The target is the antibiotic biosynthesis monooxygenase from Weeksellaceae.

Target sequence: MINIQVKYTVKPEFSDTNRENIELFLESFRELDHTKFRYQIFVEEDGLTFCHHSAYLNEDIQKQLLAMPLFLEFQRQRDANLADTPEMKVLKFQGSAGSFDNVFGNFEDPEG

Starting minibinder: MEELERELRRAAIRLLERALEIKNEKGDNPSKEDKEEIKEKFEAALEILKILMKIVTDSKSAKIIRHAYRMVKQFIKELEQ

Backbone model:
């Protein structure tokens, strides 16, 4: 299992575009086998600092996600609009508890 | 209608991904034939996105569809340069 955390801050005028680009590459990721990865994005209270938490079963699914053209386009645009240097951490899985399946994905999900 | 919307989204995304994949593989020197293939896929995606704009009722979905539409139009413009 591979666990990655990326944190970055974008220029204020790019924040809305960054959110929209994220929604597009998430549509692309939803076509992949959802049992092999988890990809979560959080934004801080400032509306400008984003944290991407990702977990991959193995390198094969990780390479597949990271090579998707809409994700690459998100990265290209984000990298041209950074307010600060991104921070990346490779993390070792320690443990988890709980599930959100019934809240986020299984019942009447308007997001599809 | 929700099943139609989902299938149309899926089709538009597949066209975008395939078109961008070819574009990225060819880099700065696509042939005329490559540009035509990429453009055909982008144009097909635009037609699907136009249909989606007419049938989608959720405001979040509508924003995403409009953004995709603008982005694809920009990609076509870049091909024509």

All structures and effects described here are computed predictions, untested by experiment.

## Mutant 1

What is the expected effect of E17L/L20F on the starting design, our first template?

Result: It is expected to diminish binding greatly. In the template's helix 1, Glu17 hydrogen-bonds to target Ser28, and both Glu17 and Leu20 rest against target Pro69 and Leu70. The mutant cannot be placed reliably on the target. A lost hydrogen bond or an oversized ring could be responsible, and neither replacement is kept.

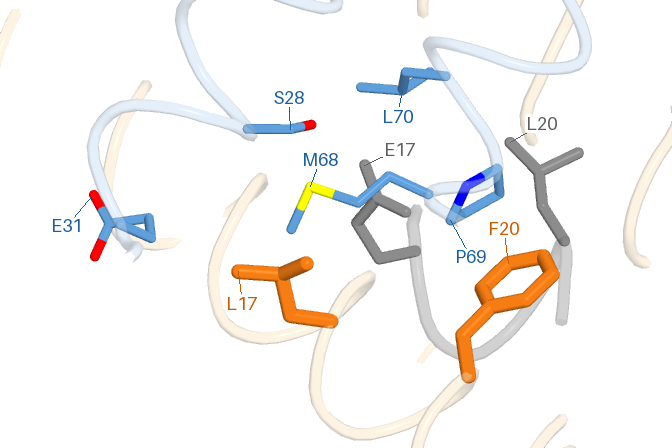
E17L/L20F near target Ser28, Glu31, Pro69 and Leu70, with old side chains gray, new ones orange and target residues blue. Dashes in these pictures mark polar contacts in a single prediction; some don't hold up in repeat predictions, and the text doesn't count them.

## Mutant 2

Is E21M/A68I a favourable change?

Result: No, it is predicted to be unfavourable, and the template stays. Ile68 in binder helix 3 meets target Leu24 as alanine does, while binder position 21 still only grazes target Pro69. Target Leu70 trades binder Leu20 for Leu16, which suggests a shift in packing.

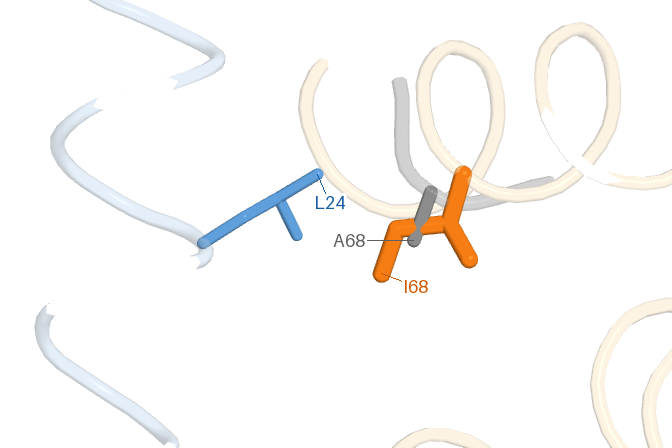
A68I beside target Leu24.

## Mutant 3

Does E17K/M71H give the target a stronger partner than the template?

Result: No, a far weaker one is predicted, so we discard it. No convincing complex emerges. Lysine reverses the charge facing target Ser28, and histidine puts a polar ring where binder Met71 lies against target Leu24. Either could do the damage.

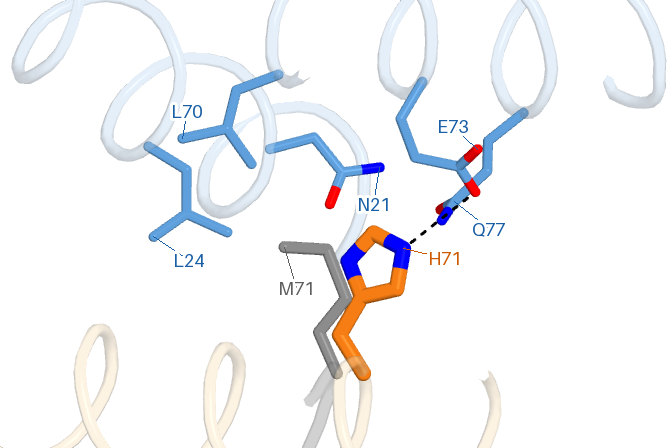
M71H among target Asn21, Leu24, Leu70, Glu73 and Gln77.

## Mutant 4

What's the likely effect of E17Q/F75Y?

Result: Likely no real change in predicted binding, and the template stands. Binder Gln17 still touches target Ser28 but hydrogen-bonds to the target's Leu70 backbone instead. Binder Tyr75, in helix 3, keeps the ring contact with target Glu73 and adds a hydrogen bond to it. A negative charge at binder position 17 therefore seems dispensable.

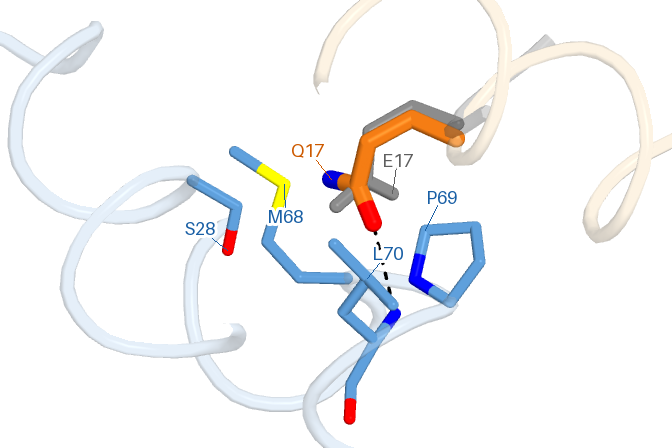
E17Q with target Ser28, Met68, Pro69 and Leu70.

## Mutant 5

Is R14Y/A68Q neutral as far as binding goes?

Result: Yes, it is modelled as neutral and is not adopted. Binder position 14 loses a marginal contact with target Glu31, and binder Gln68 stays against target Leu24, so a residue larger than alanine can fit there. Helix 1 gains contacts with target Pro69 and Leu70, without net benefit.

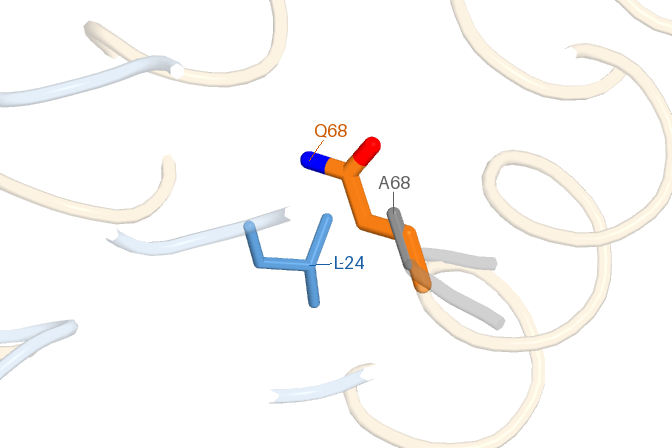
A68Q beside target Leu24.

## Mutant 6

What should we expect from L20M/E21Q?

Result: It is expected to enhance binding, and it becomes the template. Binder Met20 keeps leucine's contacts with target Pro69 and Leu70 and also reaches target Glu73, while binder Gln21 remains at the fringe. Methionine's long, flexible chain plausibly explains the gain, although the pair does not isolate it.

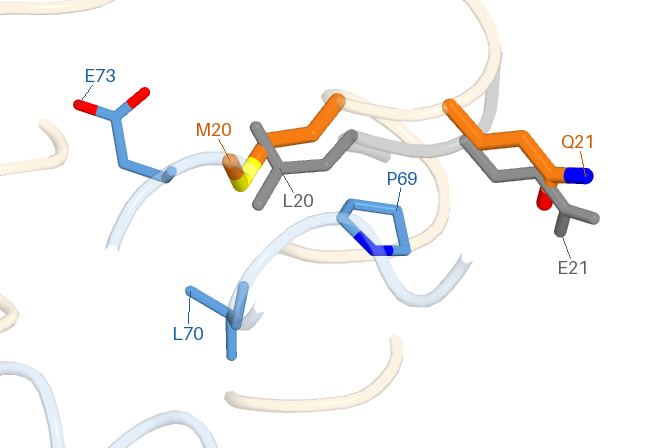
L20M/E21Q with target Pro69, Leu70 and Glu73.

## Mutant 7

Would R9Y/M20F be favourable for binding?

Result: No, it is predicted to be highly unfavourable, and we set it aside. The template's Arg9 only brushes target Glu27, whereas its Met20 lies across target Pro69, Leu70 and Glu73. As in mutant 1, a binder with Phe20 finds no dependable position, suggesting that a rigid ring fits this patch poorly.

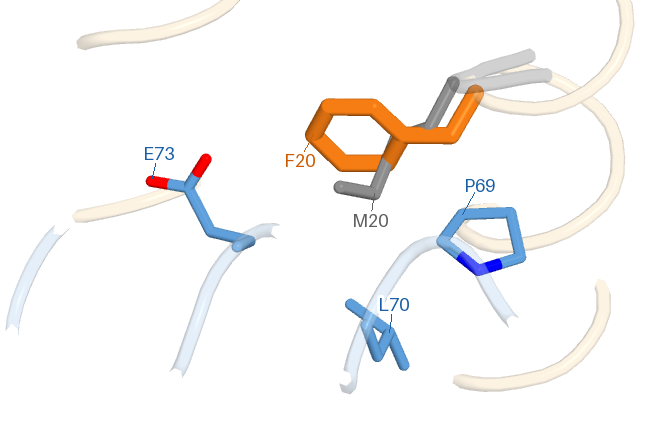
M20F with target Pro69, Leu70 and Glu73.

## Mutant 8

Does I13N/R14K make a stronger partner?

Result: No, the modelled partner is much weaker, and the template stays. Binder Ile13 covers target Glu27 and Leu70, whereas Asn13 offers a hydrogen bond to target Ser28 instead. Binder Lys14 drops the salt bridge that Arg14 makes to target Glu31 in this template. Binder Glu17 also loses its packing against target Leu70, and binder Lys60 its bridge to target Glu23. The new hydrogen bond apparently cannot repay these losses.

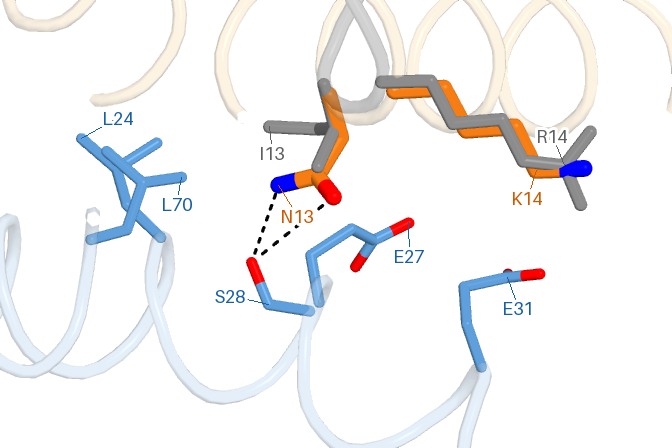
I13N/R14K with target Leu24, Glu27, Ser28, Glu31 and Leu70.

## Mutant 9

What is R14W/K60F likely to do?

Result: A gain in binding is predicted, and both replacements enter the template. The salt bridges from binder positions 14 and 60 disappear. Binder Trp14 makes no lasting contact, but Phe60 in helix 3 lies against target Glu23. Binder Ile13 and Ile64 gain contacts with target Ser28 and Glu20, respectively. Glutamate has a nonpolar stem, and covering it may be worth more than an exposed charge pair.

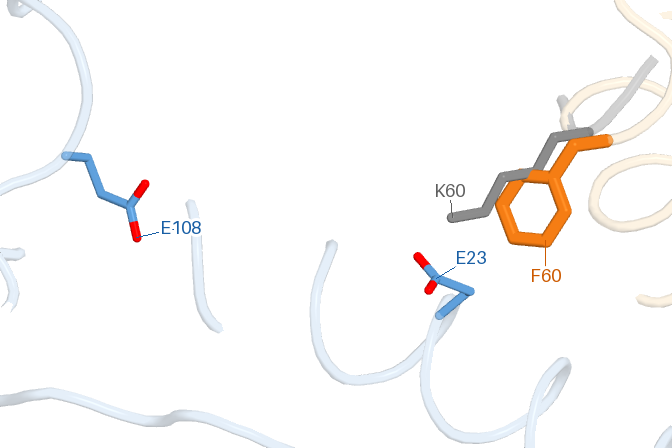
K60F with target Glu23 and Glu108.

## Mutant 10

Is A62S/I64V a neutral change?

Result: No, it is computed to be beneficial and becomes the template. Binder Ser62, like alanine, stays clear of the target. Binder Val64 retains target Glu20 and Glu23 and adds Leu24, while binder Phe60 extends onto target Arg19 and Glu20. The smaller valine may let helix 3 settle more snugly, even though target Glu20 loses its contacts with binder Lys63 and its hydrogen bond with binder His67.

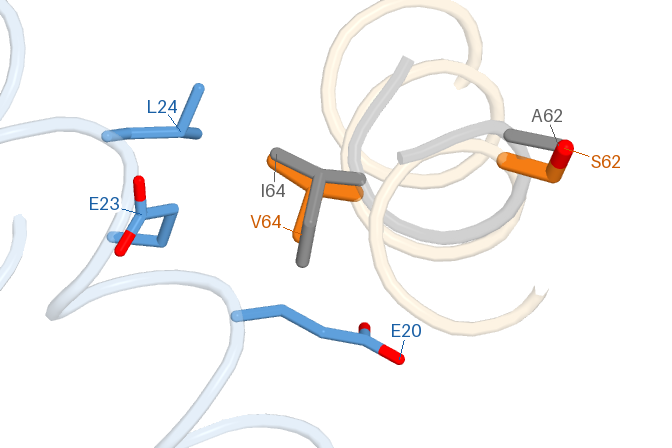
A62S/I64V with target Glu20, Glu23 and Leu24.

## Mutant 11

How is E17R/A68R expected to affect binding?

Result: It is expected to diminish binding sharply, and we keep the template. No reliable bound arrangement is found. Long, positive side chains replace binder Glu17, which hydrogen-bonds to the target's Leu70 backbone, and binder Ala68, which faces the target's nonpolar Leu24. Either site may reject arginine.

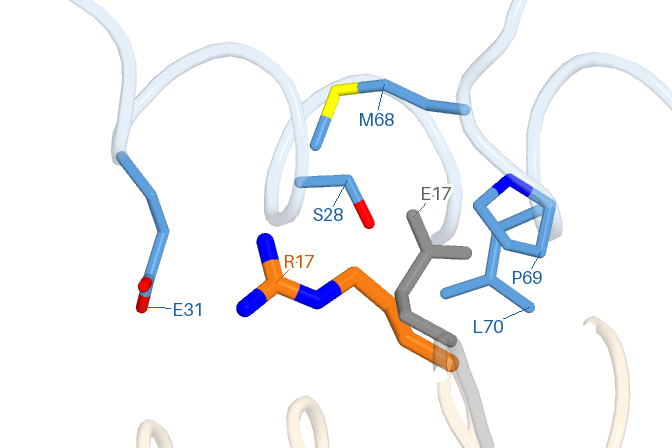
E17R with target Ser28, Glu31, Pro69 and Leu70.

## Mutant 12

Does R10K/Q21E count as favourable?

Result: It is predicted to be neither favourable nor harmful, so the template is unchanged. Binder Lys10 preserves arginine's packing and salt bridge with target Glu31, suggesting that either positive residue serves. Binder Glu21 sits more fully against target Pro69, to no evident advantage.

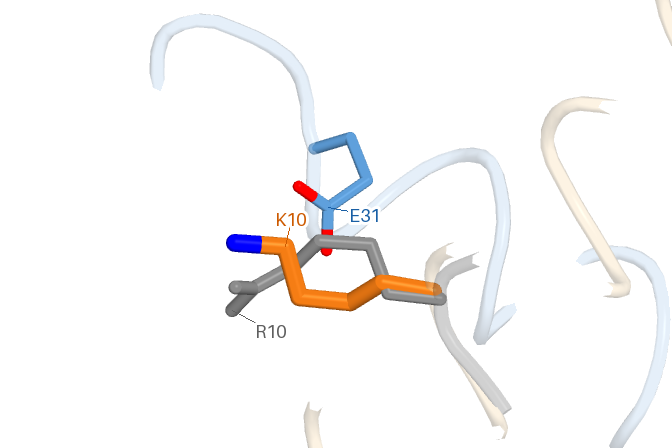
R10K beside target Glu31.

## Mutant 13

Will the target find a stronger partner in Q21T/A68L?

Result: No, a weaker one is predicted, and it is dropped. Binder Thr21 only skims target Pro69, and binder Leu68 still meets target Leu24. However, binder Ile13 and Glu17 lose target Ser28, and Glu17 loses its bond to the target backbone. As with Ile68, binder Leu16 gains target Leu70. Since glutamine is tolerated at binder position 68, branched hydrophobic bulk may matter more than size alone.

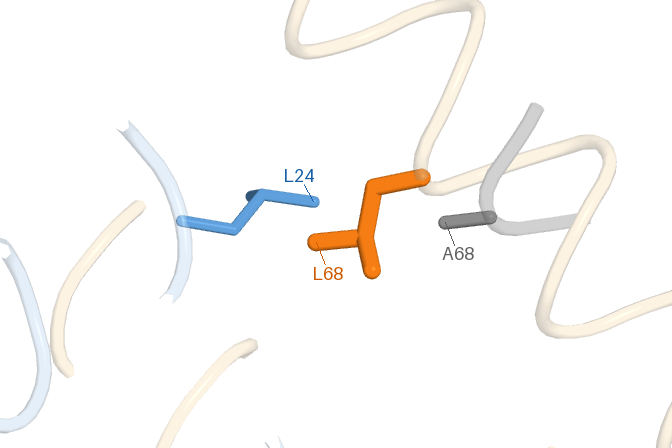
A68L beside target Leu24.

## Mutant 14

What's the likely effect of Q21Y/M71S?

Result: Likely a loss in modelled binding, so the template holds. Binder Tyr21 remains peripheral. The template's Met71 lightly touches target Asn21, Leu24, Leu70, Glu73 and Gln77, and the short serine holds none of them. These faint contacts may add up, though the tyrosine could share the blame.

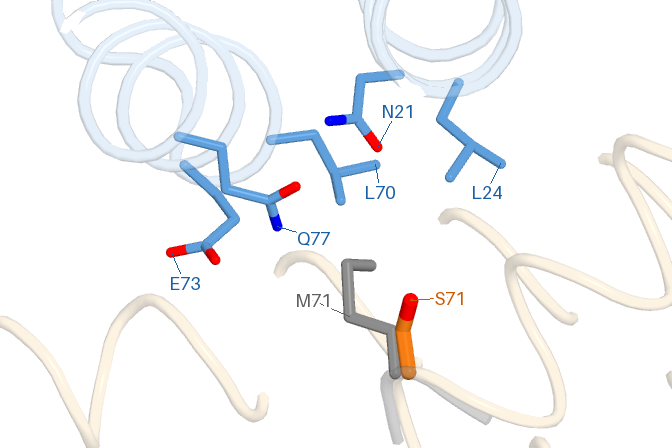
M71S among target Asn21, Leu24, Leu70, Glu73 and Gln77.

## Mutant 15

Is F60S/F75E neutral for binding?

Result: No, it is predicted to be severely detrimental and is not kept. Binder Ser60 gives up the ring's contacts with target Arg19, Glu20 and Glu23, while binder Glu75 brings a negative charge close to target Glu73. Lost packing and repulsion probably outweigh the new polar bonds from binder His67 and Arg70 to target Glu20.

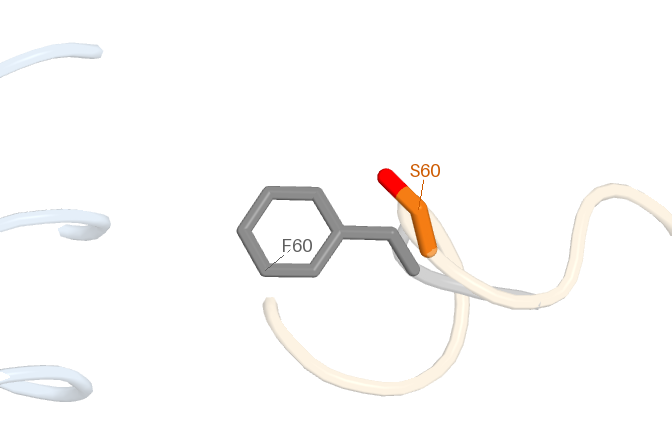
F60S, with the old binder laid onto the new pose and no target residue near enough to draw.

## Mutant 16

What effect should E17D/F60Q have?

Result: It is expected to diminish binding, and the template remains. Binder Asp17 keeps the contacts with target Pro69 and Leu70, including the backbone bond, and hydrogen-bonds to target Ser28. Binder Gln60 has no stable contact, so losing the phenylalanine is the likelier cause.

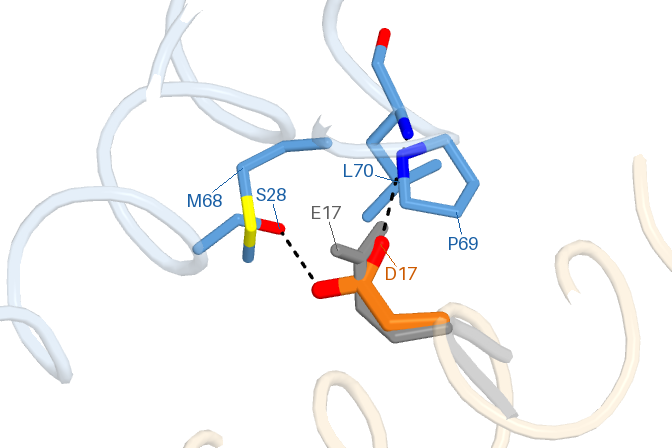
E17D with target Ser28, Met68, Pro69 and Leu70.

## What the predictions favour

The best design is mutant 10, which carries R14W/L20M/E21Q/K60F/A62S/I64V and is predicted to bind far better than the starting design, with a confidently modelled interface.

Final sequence: MEELERELRRAAIWLLERAMQIKNEKGDNPSKEDKEEIKEKFEAALEILKILMKIVTDSFSSKVIRHAYRMVKQFIKELEQ

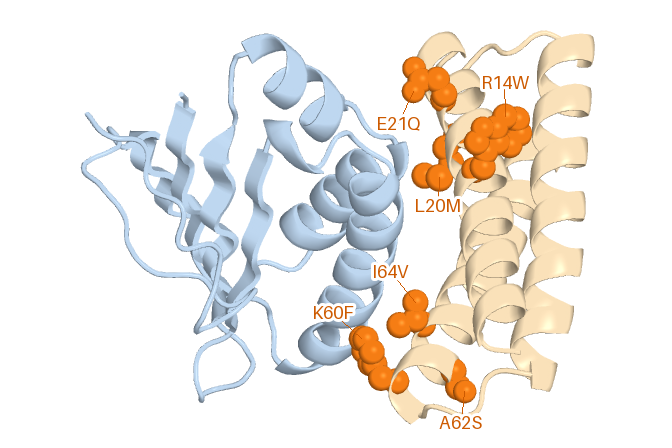
The final complex, with the target pale blue, the binder pale orange and side chains that differ from the start as orange spheres.

In binder helix 1, the predictions favour hydrophobic Ile13 and flexible Met20 around target Leu70, with glutamate or glutamine at position 17 to hydrogen-bond to that residue's backbone. Binder Arg9 pairs with target Glu27, and arginine or lysine at binder position 10 with target Glu31.

In helix 3, they favour aromatic Phe60 and compact Val64 over target Glu20 and Glu23, and small Ala68 against target Leu24. Binder His67 hydrogen-bonds to target Asn21, binder Met71 seems worth retaining, and a ring at binder position 75 suits target Glu73.

Because the replacements come in pairs, the warnings are inferences too. On the binder, the predictions argue against asparagine at 13, leucine or a positive charge at 17, phenylalanine at 20, serine or glutamine at 60, isoleucine, leucine or arginine at 68, and a negative charge at 75.